Shaping a nanobody against inosine-5'-monophosphate dehydrogenase

How does a binder grip a surface where oily side chains, charged groups and exposed backbone lie side by side? That is the problem posed by this patch of helices and loops on inosine-5'-monophosphate dehydrogenase from Bacillota. Covering nonpolar atoms generally pays, but a polar group that loses its water needs a new partner.

The target sequence is: MNIAFFLTPKKDVICLTPNATMRQALERMEYHRYTAVPIIDDEGRYVGTITEGDLLWMLKNTPDLNFKNTSKILLKDIPRHMDNKAVSINANIEDLISISVNQNFLPVIDDQNVFIGIIKRSDIINYCYNSMFKCLEANNT

The starting nanobody (VHH) is: QLQLVESGGGLVQAGGSMRLSCAASRNIAHMQVGWHRQAPGKQRELVAKIIGEVPSYADSVKGRFTISRDNTKNTVYLQMNSLKVEDTAVYYCAAIPGLSMKRYWGQGTQVTVSS

Co-folded model of the target and the binder:
């Protein structure tokens, strides 16, 4: 099945740029209740994902960083601890099941690394769940 | 690839000062950069780091050590003042490029503080 069927398009995805501040990331994640946000550069390319965990451990491990000075740090300055791997728009959803075990969403890119949108883990789980019921109804051995 | 080369280590009397330098093979402007040290028989520990415009220090060196960087020279500095015998260690430069999971290390430079 073509993954475009499950795509949440870019226009419906909250994204950040590498030049956004840590404060802006914190405010966006809080407002939208997101634990992770894709980072998209000025040319529309996917450059990575920033997580609440990345921000939390930055605060914990940088004693002179606090909520009052997070505007002094850009997202492009921050090391990441998780890697949300992107997938091609031409991938099949069955090919992505193993990737979804470790990622809450899959960034979708074209052949020039331009960000098109995401596929949520929930959409992959629902596909697998429905496929499992079809397999059980067929009474396979 | 990122290469880090430390210099400026050596022998110094207690109460003295020393400046370490770390030359990077490429631009460090958007990296977390810093210094760690390892004394004989101890684990490597963070001494100081910079992320963005925010420096941070271990409690044991606060007020005595100053980290800085010159992005035009791709160089990280550690100014060490009021040195104590306990500051004797191998000092390592470290860097993590922004949006990366990979930490890079220099080869280390020995700092020895004699009483």
């Amino acid at each position: 099945m073509n993954i475009a069927f499950f795509l949440t398009p870019k226009k419906d995805v909250i994204c950040l740029t590498p030049n956004a501040t840590m404060r802006q990331a914190l405010e966006r994640m809080e407002y939208h209740r997101y634990t992770a946000v894709p980072i998209i550069d000025d040319e529309g390319r996917y450059v990575g994902t920033i997580t609440e965990g990345d921000l939390l451990w930055m605060l914990k491990n940088t004693p002179d960083l606090n909520f009052k000075n997070t505007s002094k740090i850009l997202l492009k300055d921050i090391p990441r601890h998780m890697d949300n791997k992107a997938v091609s728009i031409n991938a099949n959803i069955e090919d992505l099941i193993s990737i979804s075990v470790n990622q809450n969403f899959l960034p979708v890119i074209d052949d020039q690394n331009v960000f098109i949108g995401i596929i949520k883990r929930s959409d992959i789980i629902n596909y697998c769940y429905n496929s499992m019921f079809k397999c059980l109804e067929a009474n396979n051995t | 690839q990122l290469q880090l080369v430390e210099s400026g280590g050596g022998l110094v009397q207690a109460g003295g000062s020393m400046r370490l330098s770390c030359a990077a093979s490429r631009n460090i402007a958007h990296m977390q950069v810093g210094w760690h040290r390892q004394a004989p028989g101890k684990q490597r520990e963070l001494v100081a780091k910079i992320i963005g415009e925010v420096p941070s220090y271990a409690d044991s060196v606060k007020g005595r050590f100053t980290i800085s960087r010159d992005n035009t020279k791709n160089t990280v500095y550690l100014q060490m003042n009021s040195l104590k015998v306990e500051d004797t260690a191998v000092y390592y430069c470290a860097a993590i490029p922004g949006l990366s999971m990979k930490r890079y290390w220099g080869q280390g430079t020995q700092v020895t503080v004699s009483s």

Every structure and effect described here is computed, not measured. Residues are numbered sequentially along each chain, not by an antibody scheme. Each round makes replacements in the best nanobody so far, called the reference, and is judged against it.

Q: What happens when the nanobody's CDR2 takes the replacement Ser56 to Ala?

A: The change is computed to be strongly unfavorable and is dropped. Ser56 rests against the target's Thr62, whereas the alanine variant cannot be placed reliably on the target. Only a hydroxyl is removed, which suggests that this small polar group matters.

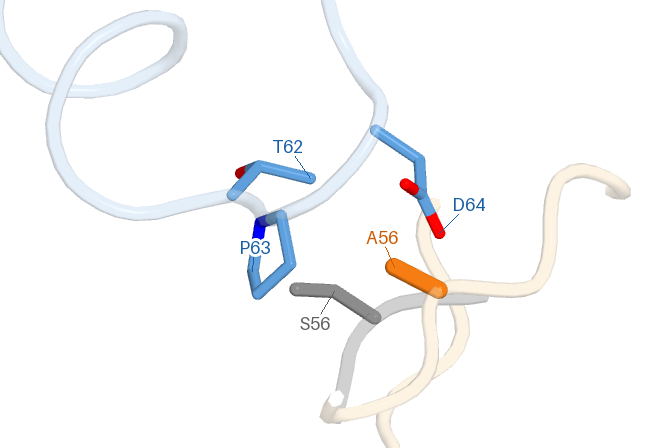
Ser56 to Ala, with the old side chain in gray, the new one in orange and the target's Thr62, Pro63 and Asp64 in blue. Only one of the repeated predictions is pictured each time, with dashes for its possible hydrogen bonds; the text counts only contacts that most of the models share.

Q: How does Ile51 to Asn in CDR2 fare together with Gly98 to His in CDR3?

A: By the model, this variant is far less likely to bind, so the reference stands. Ile51 lies against the target's Met58, Ile73, Asp77 and Ile78, while Gly98 only grazes target residues Lys76 to Ile78. No dependable arrangement emerges for the variant. A polar amide probably suits that largely oily patch poorly, but the histidine could also be responsible.

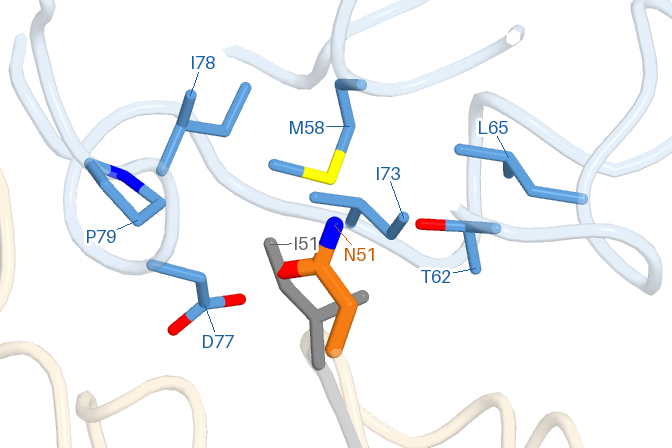
Ile51 to Asn, overlaid on the reference pose, among target residues including Met58, Ile73, Asp77 and Ile78.

Q: What is the effect of Val33 to Met in CDR1?

A: It is predicted to be very harmful and is set aside. Val33 has no consistent contact with the target, yet methionine leaves the nanobody's placement uncertain. The contacts do not explain this; the longer side chain may disturb the nanobody's own packing.

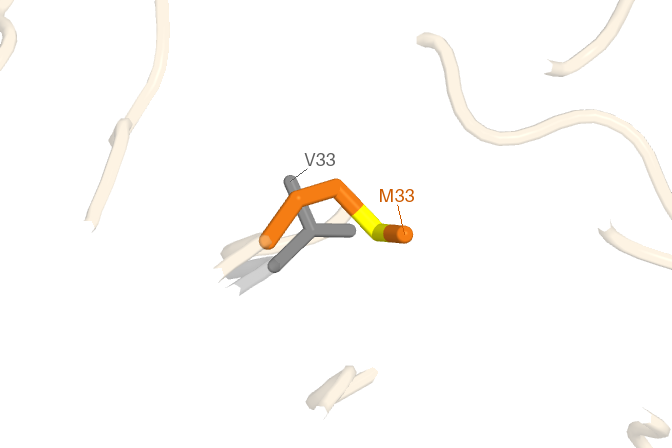
Val33 to Met, with no target residue near enough to be drawn.

Q: What follows from Pro55 to Leu in CDR2?

A: The replacement is predicted to stabilize the complex, and this variant becomes the reference. Proline brushes the target's Asp64, and leucine touches Pro63 and Asp64 just as lightly. The gains appear nearby, where the nanobody's Glu53 settles against the target's Lys72 and the backbone of its Tyr57 hydrogen-bonds to Asp64. Removing proline's rigid ring may let CDR2 fit the target more closely.

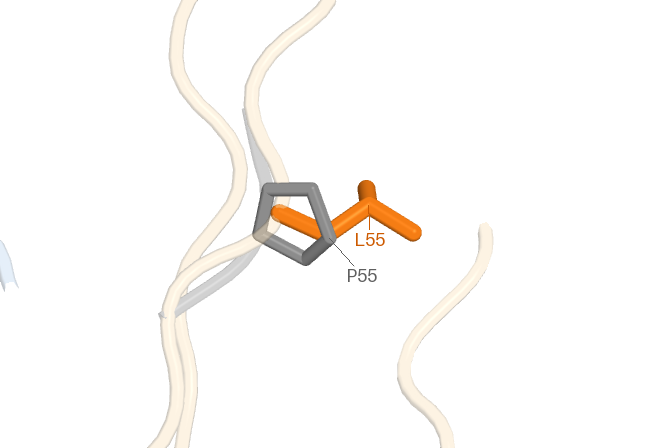
Pro55 to Leu, with no target residue close enough to appear.

Q: What about His30 to Asn in CDR1, paired with Ser100 to Gly in CDR3?

A: The pair is computed to be highly unfavorable and is not kept. His30 leans on the target's Lys76 and hydrogen-bonds to Asp77, while Ser100 bonds backbone to backbone with the target's Arg80. The variant yields no trustworthy pose. Asparagine may fail to match the ring's reach, and glycine may loosen CDR3, but their effects cannot be separated.

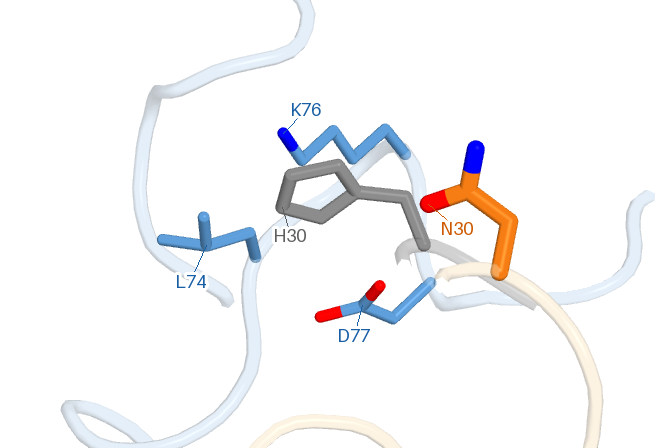
His30 to Asn beside the target's Leu74, Lys76 and Asp77.

Q: How does the design respond to Leu55 to Phe in CDR2?

A: It is less likely to bind, by the model, so leucine stays. Leucine skims the target's Pro63 and Asp64, and phenylalanine skims only Asp64. Such faint contacts explain little. Leucine may simply be easier to accommodate than either a constrained proline or a broad aromatic ring.

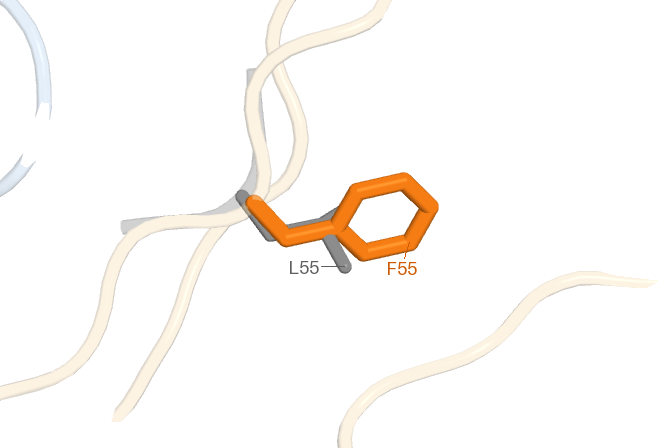
Leu55 to Phe, with no target residue within drawing range.

Q: What does Ser56 to Ala do with Leu55 beside it in CDR2?

A: It is predicted to destabilize the complex greatly, and serine is retained. In this reference, Ser56 sits against the target's Pro63 and hydrogen-bonds to its backbone. Alanine keeps the packing but loses the bond. The nanobody's Val54 also parts from the target's Leu65, although framework residue Leu46 gains contact with Pro63. The hydroxyl seems to anchor CDR2 in a way that packing alone cannot.

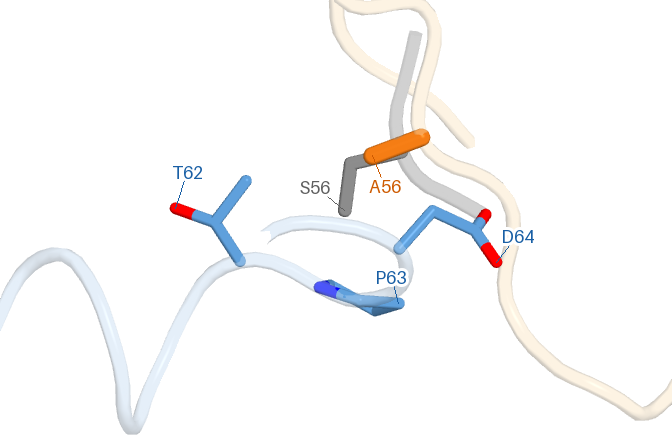
Ser56 to Ala next to the target's Thr62, Pro63 and Asp64.

Q: What comes of Gln32 to Glu in CDR1?

A: This replacement is computed to be favorable and joins Leu55 in the reference. Both side chains rest on the target's Pro79, so the contacts do not account for the gain. Glutamate adds a negative charge with little change of shape, which might suit a site containing Lys76 and Arg80, but it forms no modelled salt bridge.

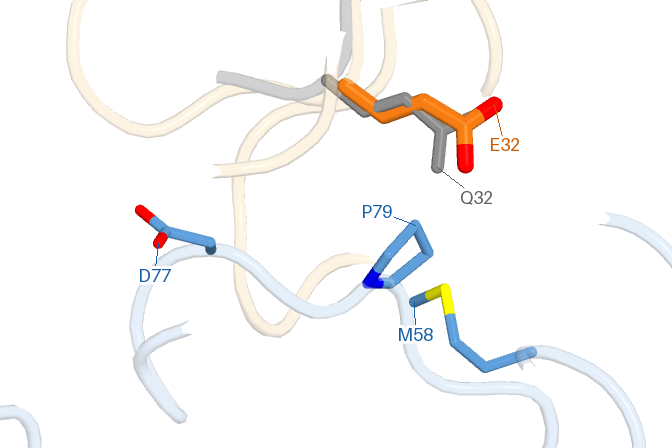
Gln32 to Glu with the target's Met58, Asp77 and Pro79.

Q: How do Leu99 to Gly and Met101 to Pro fare together in CDR3?

A: They are predicted to be helpful, and both are carried forward. Leu99 contacts the target's Ile39, Leu75 and Lys76, and its backbone hydrogen-bonds to Ile78 and Arg80; glycine keeps only the bond to Ile78. Met101 runs along target residues Arg80 to Asp83, whereas proline meets only His81. The nanobody's Glu32 also loses touch with Pro79.

A shrinking set of contacts does not explain an improvement. Glycine's freedom and proline's stiffness may favor a suitable loop shape, but neither replacement can be credited alone.

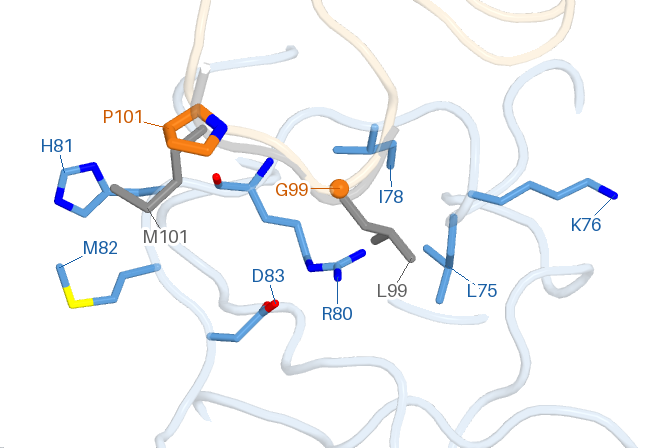
Leu99 to Gly and Met101 to Pro, with target residues including Lys76, Ile78, Arg80 and His81.

Q: What is the result of Glu53 to Asp in CDR2?

A: It is predicted to be harmless but brings no clear gain, so Glu53 remains. Either residue lies against the target's Lys72 and shares a backbone hydrogen bond with it. Shortening the side chain preserves both charge and backbone, which probably explains the tolerance.

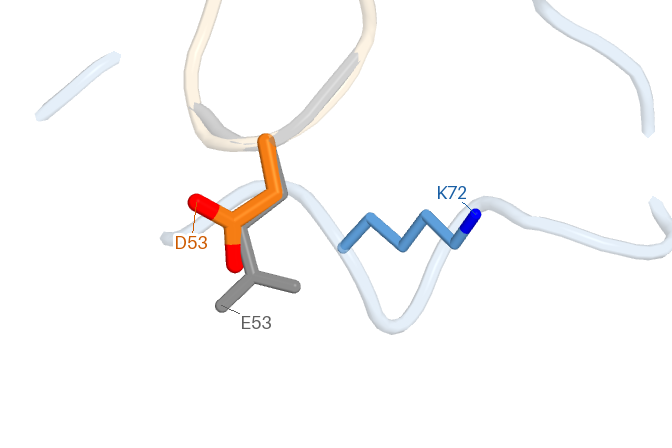
Glu53 to Asp beside the target's Lys72.

Q: What happens with Gly98 to Tyr in CDR3?

A: The model makes this variant much less likely to bind, and glycine stays. Gly98 lightly brushes the target from Lys76 to Pro79. Tyrosine presses on Lys76, but the nanobody's Gly99 and Ser100 lose their backbone bonds to the target's Ile78 and Arg80. Bulk here appears to hold the backbones apart, a reading that also fits the earlier pair containing His98.

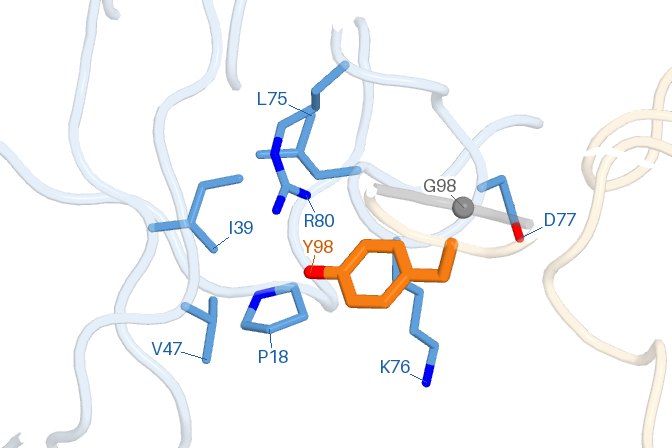
Gly98 to Tyr among target residues including Leu75, Lys76, Asp77 and Arg80.

Q: What do Ser56 to Gly in CDR2 and Gly99 to Tyr in CDR3 do in combination?

A: They are predicted to destabilize the complex severely, and neither is kept. Gly56 lacks serine's bond to the target's Pro63 and merely grazes Pro63 and Asp64. Tyr99 gives up the backbone bond to the target's Ile78 and scarcely reaches Arg80, while its neighbor Ser100 loses its own bond to Arg80. Both loops shed hydrogen bonds, so either replacement could contribute.

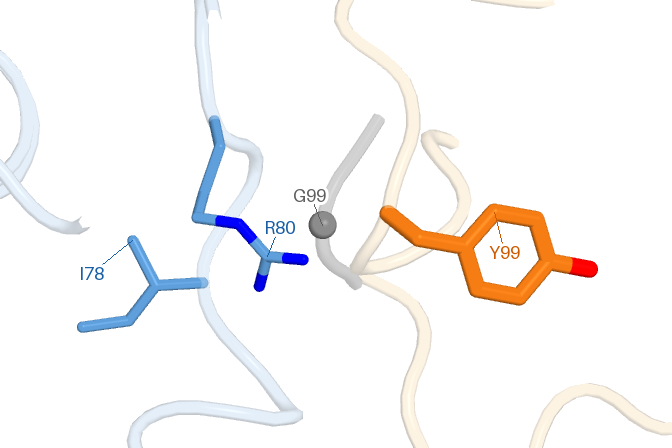
Gly99 to Tyr with the target's Ile78 and Arg80.

Q: How does Val54 to Tyr in CDR2 turn out?

A: The computed effect is very unfavorable, leaving the reference unchanged. Valine nestles against the target's Leu65, Lys72 and Ile73. Tyrosine keeps these contacts, adds Thr62 and hydrogen-bonds to the backbone of Asp64, and the nanobody's Ile51 also reaches Thr62.

However, the nanobody's Glu53 loses its bond and packing with Lys72, its Ser56 no longer rests on Pro63, and its Asp59 approaches the like-charged Asp64. The large ring seems to gain contacts at the cost of displacing its neighbors.

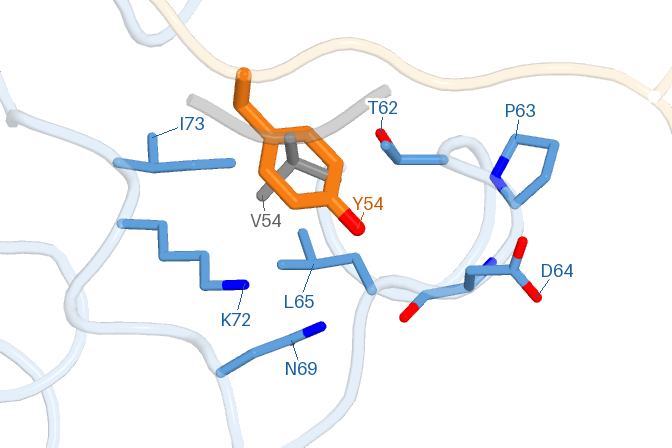
Val54 to Tyr among target residues including Thr62, Asp64, Leu65, Lys72 and Ile73.

Q: What is the effect of Tyr57 to Phe in CDR2?

A: The variant is about as likely to bind, by the model, and the reference keeps tyrosine. Both residues hydrogen-bond to the target's Asp64 through their backbone, so the ring's hydroxyl appears dispensable.

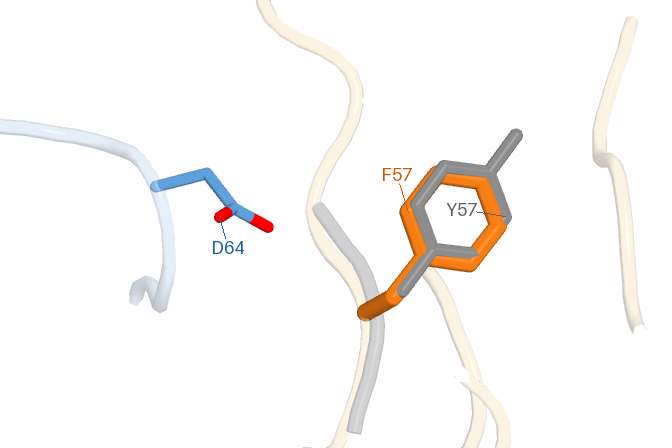
Tyr57 to Phe near the target's Asp64.

Q: What follows from His30 to Leu in CDR1 together with Lys49 to Val in CDR2?

A: The combination is predicted to be very harmful and is discarded. His30 rests on the target's Lys76 and bonds to Asp77. Lys49 lies against the target's Thr62 and hydrogen-bonds to it and to the backbone of Asn61. The variant has no reliable placement. Neither new side chain can form hydrogen bonds, a plausible cause, though the share of each is unknown.

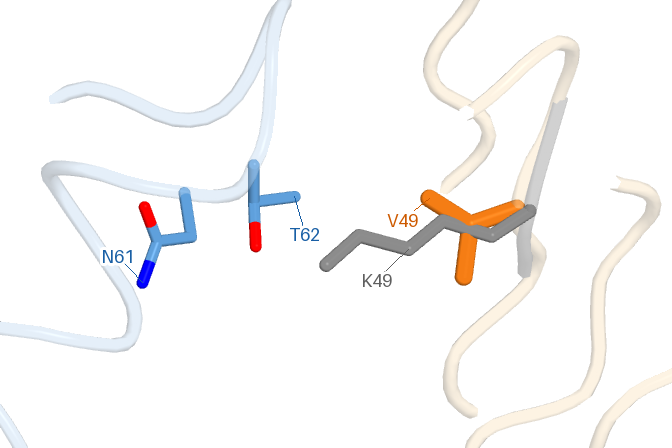
Lys49 to Val, overlaid on the reference pose, with the target's Asn61 and Thr62.

The best design of the series combines Gln32 to Glu, Pro55 to Leu, Leu99 to Gly and Met101 to Pro. By the model, it is far more likely to bind than the starting nanobody, and its interface is predicted with confidence.

Its sequence is: QLQLVESGGGLVQAGGSMRLSCAASRNIAHMEVGWHRQAPGKQRELVAKIIGEVLSYADSVKGRFTISRDNTKNTVYLQMNSLKVEDTAVYYCAAIPGGSPKRYWGQGTQVTVSS

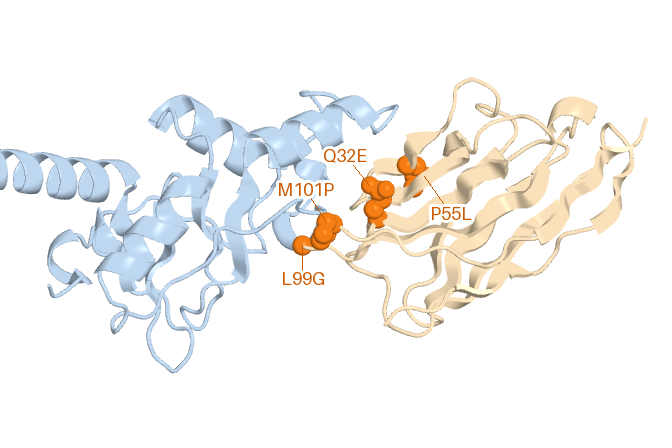
The whole final complex, with the target in pale blue, the nanobody in pale orange and side chains that differ from the start as orange spheres.

Against this target, the predictions favor a CDR2 that combines compact nonpolar side chains with hydrogen-bonding ones. Ile51 and Val54 cover the target's Met58, Leu65 and Ile73, while Lys49 and Ser56 bond to the stretch from Asn61 to Pro63. The evidence is most direct for valine at 54 and the hydroxyl at 56. Leucine is preferred to proline or phenylalanine at 55, and positions 53 and 57, which bond through their backbones, accept close substitutes.

In CDR1, the favored design has His30 bonded to the target's Asp77 and glutamate at 32. In CDR3, it pairs the backbones of Gly99 and Ser100 with the target's Ile78 and Arg80, flanked by Ile96 on Pro79 and Pro101 on His81. From the framework, Leu46 meets the target's Pro63 and Lys62 forms a salt bridge with Asp64.

The predictions argue against large rings at nanobody positions 54 and 98, methionine at 33 and loss of the hydroxyl at 56. Paired replacements add more tentative warnings against a polar residue at 51, tyrosine at 99, glycine at 100 and giving up His30 or Lys49. Overall, they favor side chains that preserve hydrogen bonds to the target's backbone over those that merely add contact.